# Shaping a nanobody against a CENP-V/GFA domain

The target is a CENP-V/GFA domain-containing protein from Gammaproteobacteria: MISGQCHCGNVHIAIPKMTPTATSCNCSICYRLGAIWGHLTEQEVQITVGDAPLKSYSHGDNMIRFHHCSECGCQTHYSCVESGPDARLSVNYRMFDPTMLEQTQVRQLDGADTWQFIE

The starting nanobody is: QVQLVESGGGLVQPGGSLRLSCVASGFSSSGILMAIMGWFRQAPGKEREGLSLINIFDGYRTSYSDSVKGRFTISRDNAKNTVYLQMNSLKPEDTAVYYCVARALLLDDVEDYWGQGTQVTVSS

Structure prediction before any mutation:
């Protein structure tokens, strides 16, 4: 298991291994978050929340929730509104040691316009 | 199972109007995030042509090809998981099979899902 955490340590993320690719998306929310998403499933990811609760934000069709630590504000992950072991749970790789990004290929997704990867 | 079903095609005279519908199902139960829906068409002997897209993930921003801009309008009904294409001032050159498309985010890629198409014929 590989682990990461928000800046204050309240929210811990554990995953089996780094995904081969990660996504940097330029849609309006992702651009503002500056997140680098590793896309996994609920059964693969362990989220542990300490004393401060998570807060979440949804928009558009309300299909996913973006979660952040209520203490330090770090965007840790997003999850599907409809839960299940195969449901998407995407972790923000900026919560992990920065050298971990060397183990994944970050792809640019044009979520603002075409919803295609810019290769 | 992911499915897109178009309806609303048919025969119409030049200058007339049609409204196409595309109902999406099975996406959320499959863990697939729909990000864009839209419309393409293909006339006999021609390449498939993109007409209009709507970004349902990010603010419902729309786009149109020059060939239909001002005549066609794409819209979304979230409650019905449906997109519409309102086609006005139809011309014989609009005769084609019209396809609904959904561009969705899988875990590690983006994939296009297509409907089976609905025929639109514009003739007197």
């Amino acid at each position: 298991m590989i682990s990461g955490q928000c800046h204050c340590g309240n929210v811990h993320i554990a995953i089996p291994k780094m995904t081969p690719t990660a996504t940097s998306c330029n849609c309006s929310i992702c651009y503002r978050l500056g997140a680098i998403w590793g896309h996994l499933t609920e059964q693969e990811v362990q989220i542990t929340v300490g004393d401060a609760p998570l807060k979440s934000y949804s928009h558009g069709d309300n299909m996913i929730r973006f979660h952040h630590c209520s203490e330090c504000g770090c965007q840790t992950h997003y999850s599907c509104v409809e839960s299940g072991p195969d449901a998407r749970l995407s972790v923000n790789y900026r919560m992990f040691d920065p050298t971990m990004l060397e183990q994944t290929q970050v792809r640019q997704l044009d979520g603002a316009d075409t919803w295609q990867f810019i290769e | 199972q992911v499915q897109l079903v178009e309806s609303g095609g048919g025969l119409v005279q030049p200058g007339g109007s049609l409204r196409l519908s595309c109902v999406a199902s099975g996406f959320s139960s499959s863990g697939i995030l729909m990000a864009i829906m839209g419309w393409f068409r293909q006339a006999p002997g021609k390449e498939r042509e993109g007409l209009s897209l709507i970004n349902i993930f990010d603010g419902y921003r729309t786009s149109y090809s020059d060939s239909v801009k001002g005549r066609f309008t794409i819209s979304r009904d979230n409650a019905k998981n449906t997109v519409y294409l309102q086609m006005n001032s139809l011309k014989p050159e609009d005769t084609a099979v019209y396809y609904c498309v959904a561009r969705a985010l899988l875990l590690d890629d983006v994939e296009d899902y297509w409907g089976q198409g609905t025929q639109v014929t514009v003739s007197s």

Numbering runs sequentially along each chain, with no antibody scheme. The structures and binding outcomes here all come from computation, not measurement.

The nanobody meets the site with all three binding loops. CDR1 lies against target M63, I64, R88 and W115. CDR2 reaches target C27, S28, H59–D61 and the G111–W115 loop. CDR3 also touches W115 and extends to target T21, H39–T41, R88 and R107. Each variant is built on, and compared with, the best design so far: the incumbent.

## CDR3 and the surface around target W115 and R88

With L33M+R103L, predicted binding suffers. Binder R103 hydrogen-bonds to the target T114 backbone and rests against W115 and Q116, whereas leucine, with no polar tip, keeps only W115. Binder M33 holds target I64 but lets go of M63 and R88. Either loss could be responsible.

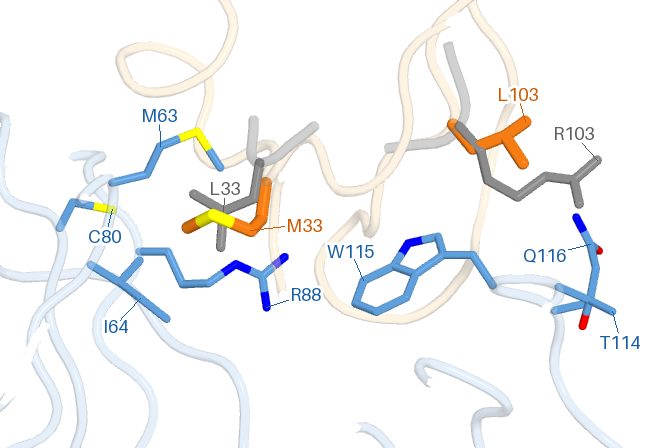
L33M+R103L near target M63, I64, R88 and W115, with old side chains gray, new ones orange and target residues blue. Each close-up shows one of several predicted models, with close polar atoms joined by dashes; the discussion ignores those that don't recur across predictions.

Swap in R103S+L107W and the nanobody ends up a weaker predicted binder. The short serine also loses target T114 and Q116. Binder L107 nestles among target H39, L40, T41 and R88, but the bulkier tryptophan packs against T41 alone, despite gaining a backbone hydrogen bond to R88.

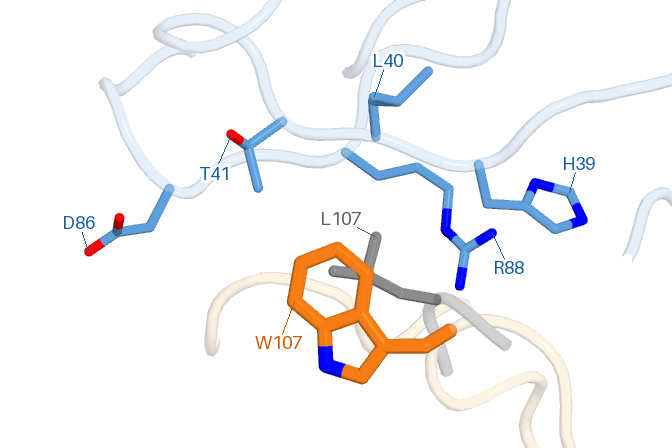
L107W beside target H39, L40, T41 and R88.

L106H+D108E likely favors complex formation, according to the models. Binder H106 gives up a backbone hydrogen bond to target R88. The longer acid at 108 keeps its bonds to target T21 and R107 and also reaches the T21 backbone, while binder D109 gains a salt bridge to R107. This variant becomes the incumbent.

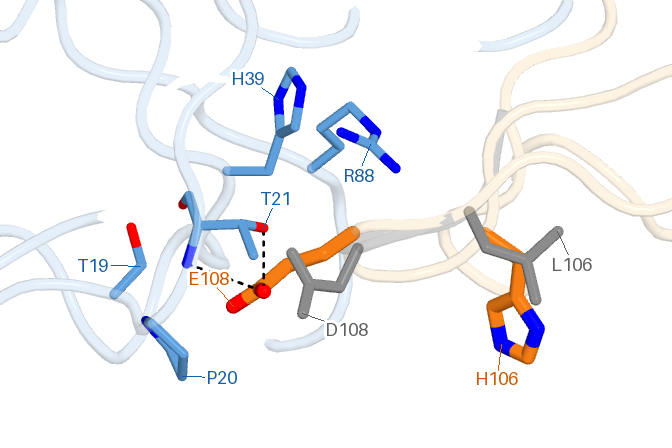
L106H+D108E with target T21, H39 and R88.

## CDR2 between the target loops

The N55K+F57Y variant is predicted to bind worse than the incumbent. The lysine gains a salt bridge to target D113, but the tyrosine loses phenylalanine's packing against target C27, I64 and W115. An added hydroxyl may sit poorly on that nonpolar surface, though the two substitutions are not separated.

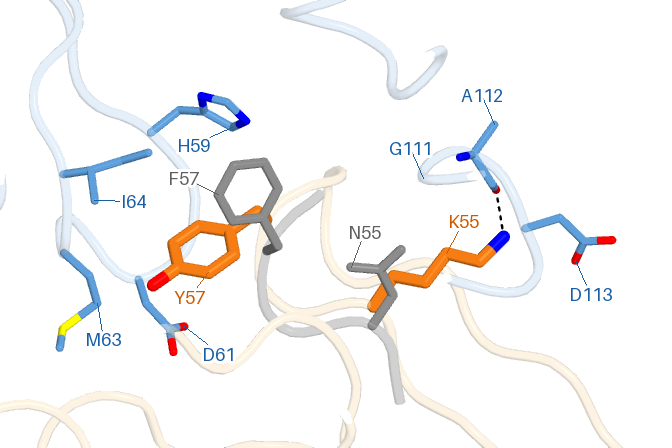
N55K+F57Y among target H59, D61, I64 and D113.

## CDR1 beside target D86–R88

The binder with G31S is a weaker predicted hit than the incumbent. Glycine only grazes target D86–R88, and serine adds a backbone hydrogen bond to R88. Elsewhere, binder S28 leaves target E82 and binder E108 loses the target T21 backbone.

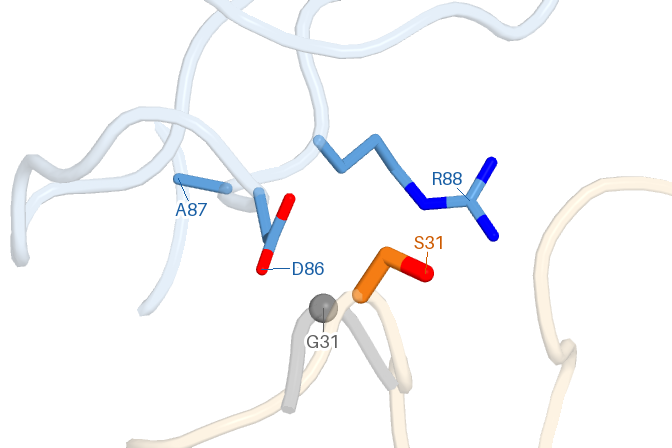
G31S next to target D86, A87 and R88.

As for G31R, modelled binding suffers. Arginine forms a salt bridge with target D86, but the same losses recur, and binder L105 loses its backbone bond to target R88. Replacing a flexible glycine may shift the loop at a cost that, in this background, outweighs the new contacts.

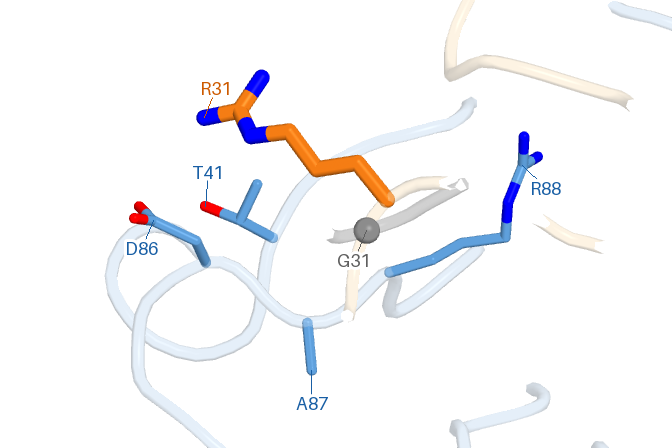
G31R with target T41, D86, A87 and R88.

## Around target R107, W115 and F117

Swap in D109E and the nanobody is expected to bind much like the incumbent, which stays. Either acid forms a salt bridge with target R107, so the extra length seems to add little.

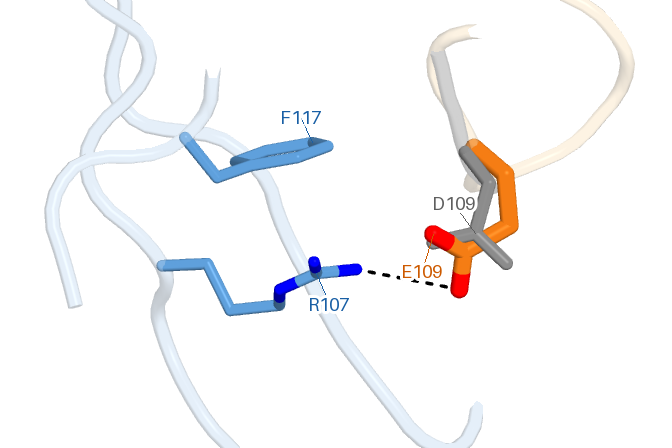
D109E beside target R107 and F117.

N55R+Y60F+V110I likely leaves complex formation about unchanged in the models, and is not kept. Binder R55 hydrogen-bonds to the backbone of target G111 and D113, and the larger I110 adds contact with target L109. Without tyrosine's hydroxyl, binder F60 makes no hydrogen bonds to target G60 or D61. Gains and losses may cancel.

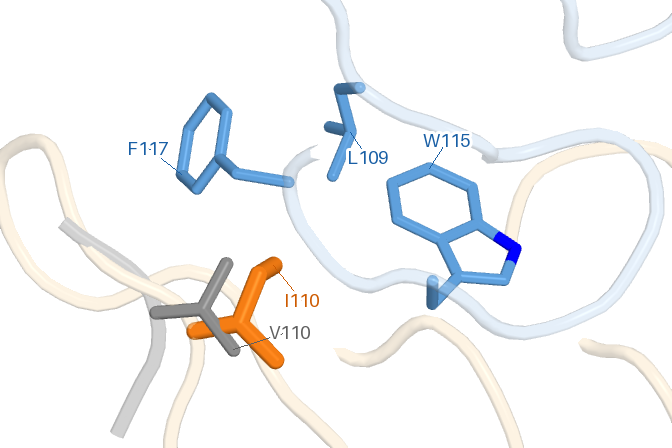
V110I against target L109, W115 and F117.

Set against the incumbent, A35I+F57W is judged worse in computed binding. Binder I35 touches target W115 as alanine does, and W57 spreads onto target I29 and F66. However, binder D58, R61 and L105 lose contacts with target S28, A112 and R88, respectively. The extra bulk may displace its neighbors.

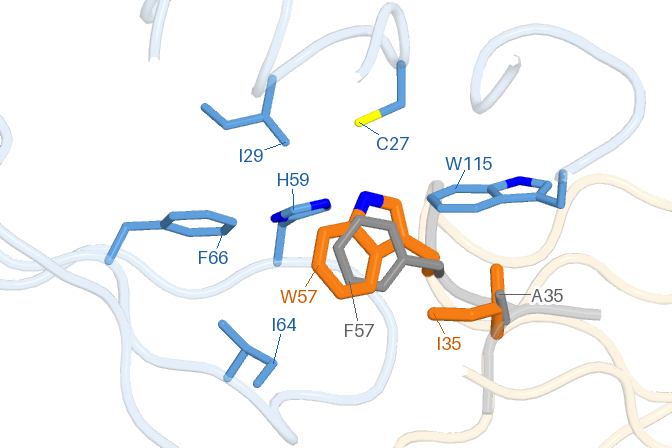
A35I+F57W among target C27, I29, I64, F66 and W115.

## CDR3 between target R88 and T21

The binder with H106L is a comparable hit by prediction, so histidine stays. The restored leucine bonds to target R88 through its backbone, while binder L107 loses such a bond. This variant differs from the start only by D108E, which points to the glutamate as the source of the earlier gain.

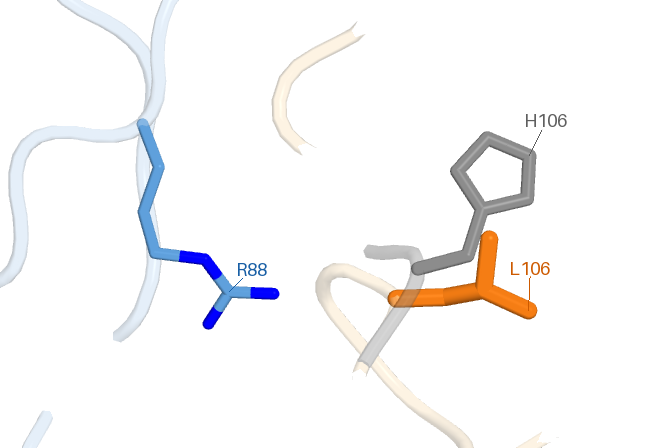
H106L next to target R88.

With E108P, predicted binding suffers badly. The glutamate's hydrogen bonds to target T21 and R107 disappear, as does binder L107's backbone bond to target R88. Proline has neither a carboxylate nor a backbone NH, and its ring may also distort the loop.

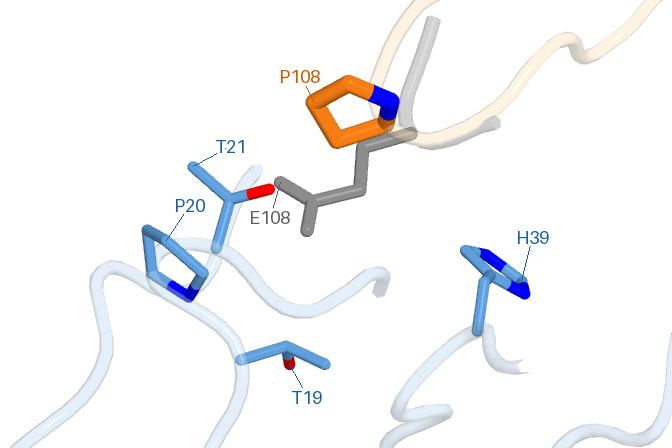
E108P near target T19, P20, T21 and H39.

Swap in H106E and modelled binding ends up about level with the incumbent, which stays. The bond to target R88 again uses the binder's backbone, which may explain why such different side chains serve. Binder E108 loses its bond to the target T21 backbone here, as with H106L, so that bond alone is unlikely to explain its value.

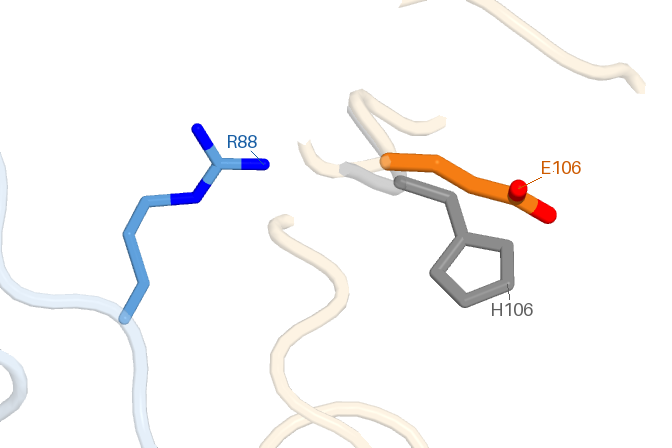
H106E next to target R88.

## CDR1 and CDR2 across the site

G31R+L33M+D58E is predicted to favor complex formation. Binder R31 pairs with target D86, and M33 adds target R88 to its packing against M63 and I64. The longer E58 reaches target C27 and A112 and hydrogen-bonds to both the side chain and backbone of target S28. Binder N55 gains bonds to target A112 and W115. Since G31R alone fares worse, the benefit presumably comes from the other substitutions or from the combination. All three enter the incumbent.

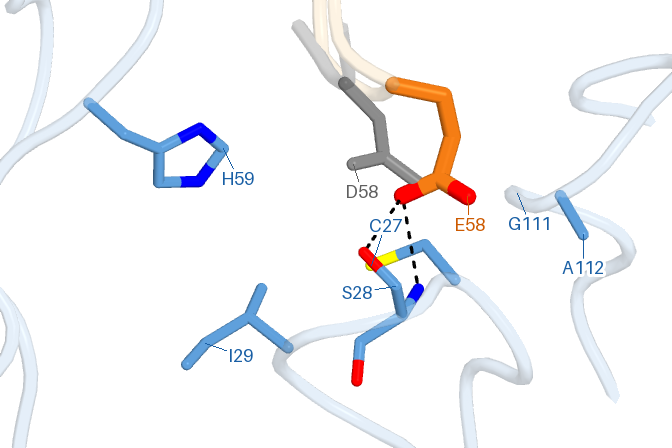
D58E with target C27, S28 and A112.

The N55W+Y60H variant is judged far worse than the incumbent in predicted binding. Binder N55 hydrogen-bonds to target G111, A112 and W115, a network that tryptophan trades for contact with D113. Binder Y60 packs and hydrogen-bonds along target G60 and D61, where the shorter histidine finds no lasting hold.

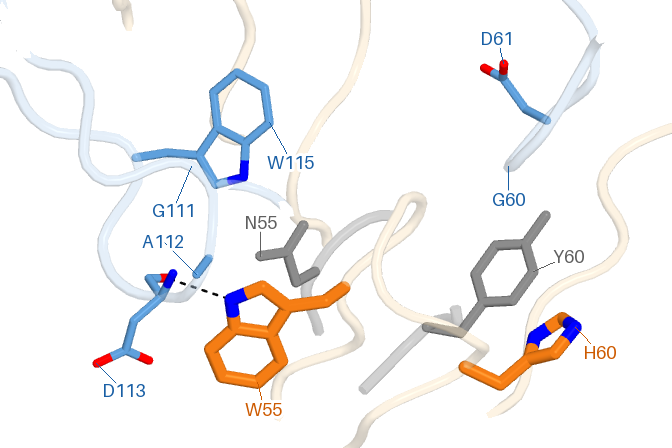
N55W+Y60H among target G60, D61, D113 and W115.

The binder with S29Y+A35M+R103L is a far weaker predicted hit. Binder Y29 adds contact with target E82 and M35 stays on target W115, but L103 only skims target T114–Q116. Every variant lacking R103 fares worse, which casts suspicion on its removal, although it is never changed alone.

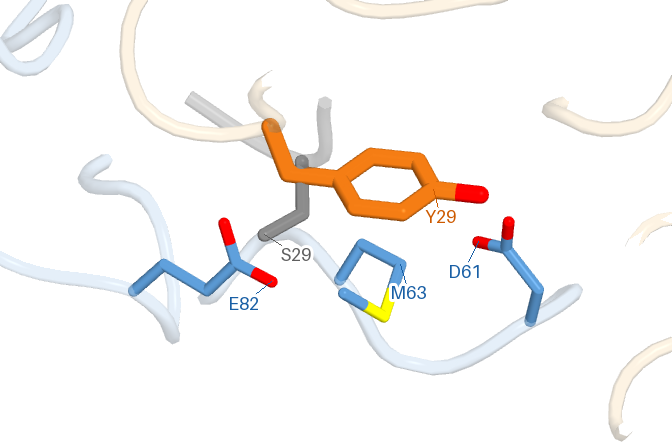
S29Y near target D61, M63 and E82.

With I36L, predicted binding improves, and the substitution is kept. Both isomers rest against target T114 and W115, so the contacts do not explain the gain. Leucine branches farther from the backbone and may simply fit more comfortably.

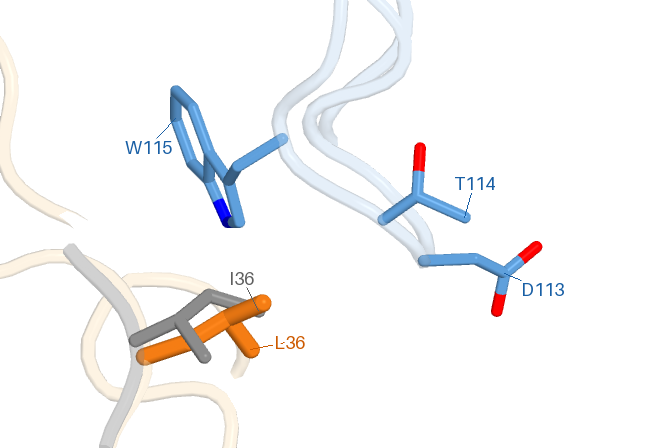
I36L beside target D113, T114 and W115.

## The whole interface

The best design carries G31R+L33M+I36L+D58E+L106H+D108E. It is predicted to bind far better than the start, with a confidently modelled interface.

Its sequence is: QVQLVESGGGLVQPGGSLRLSCVASGFSSSRIMMALMGWFRQAPGKEREGLSLINIFEGYRTSYSDSVKGRFTISRDNAKNTVYLQMNSLKPEDTAVYYCVARALHLEDVEDYWGQGTQVTVSS

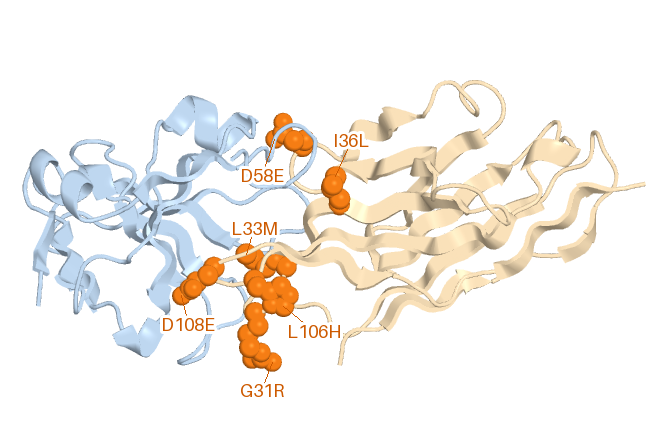
The final complex, with the target pale blue, the binder pale orange and side chains that differ from the start as orange spheres.

The predictions favor a binder that surrounds target W115 with nonpolar side chains: A35, L36, F57 and L105. Binder R103 lies alongside and hydrogen-bonds to the target T114 backbone. Binder M33 covers target M63 and I64, and L107 fits against target H39, L40 and R88.

Around that core, they favor polar groups with suitable reach. These are glutamate at binder 108 near target T21 and R107, glutamate at 58 for target S28, a compact asparagine at 55 for the target G111–W115 loop, and tyrosine at 60 for target G60 and D61. Binder position 106 accepts leucine, histidine or glutamate, and 109 takes either acid.

The clearest thing to avoid is proline at binder 108. Combined substitutions also argue, less directly, against removing R103, enlarging A35, F57 or L107, and pairing tryptophan at 55 with histidine at 60. Glycine 31 is best not replaced by serine or arginine in isolation. A new salt bridge or a broader contact does not by itself improve predicted binding, so weigh each against what the rest of the interface gives up.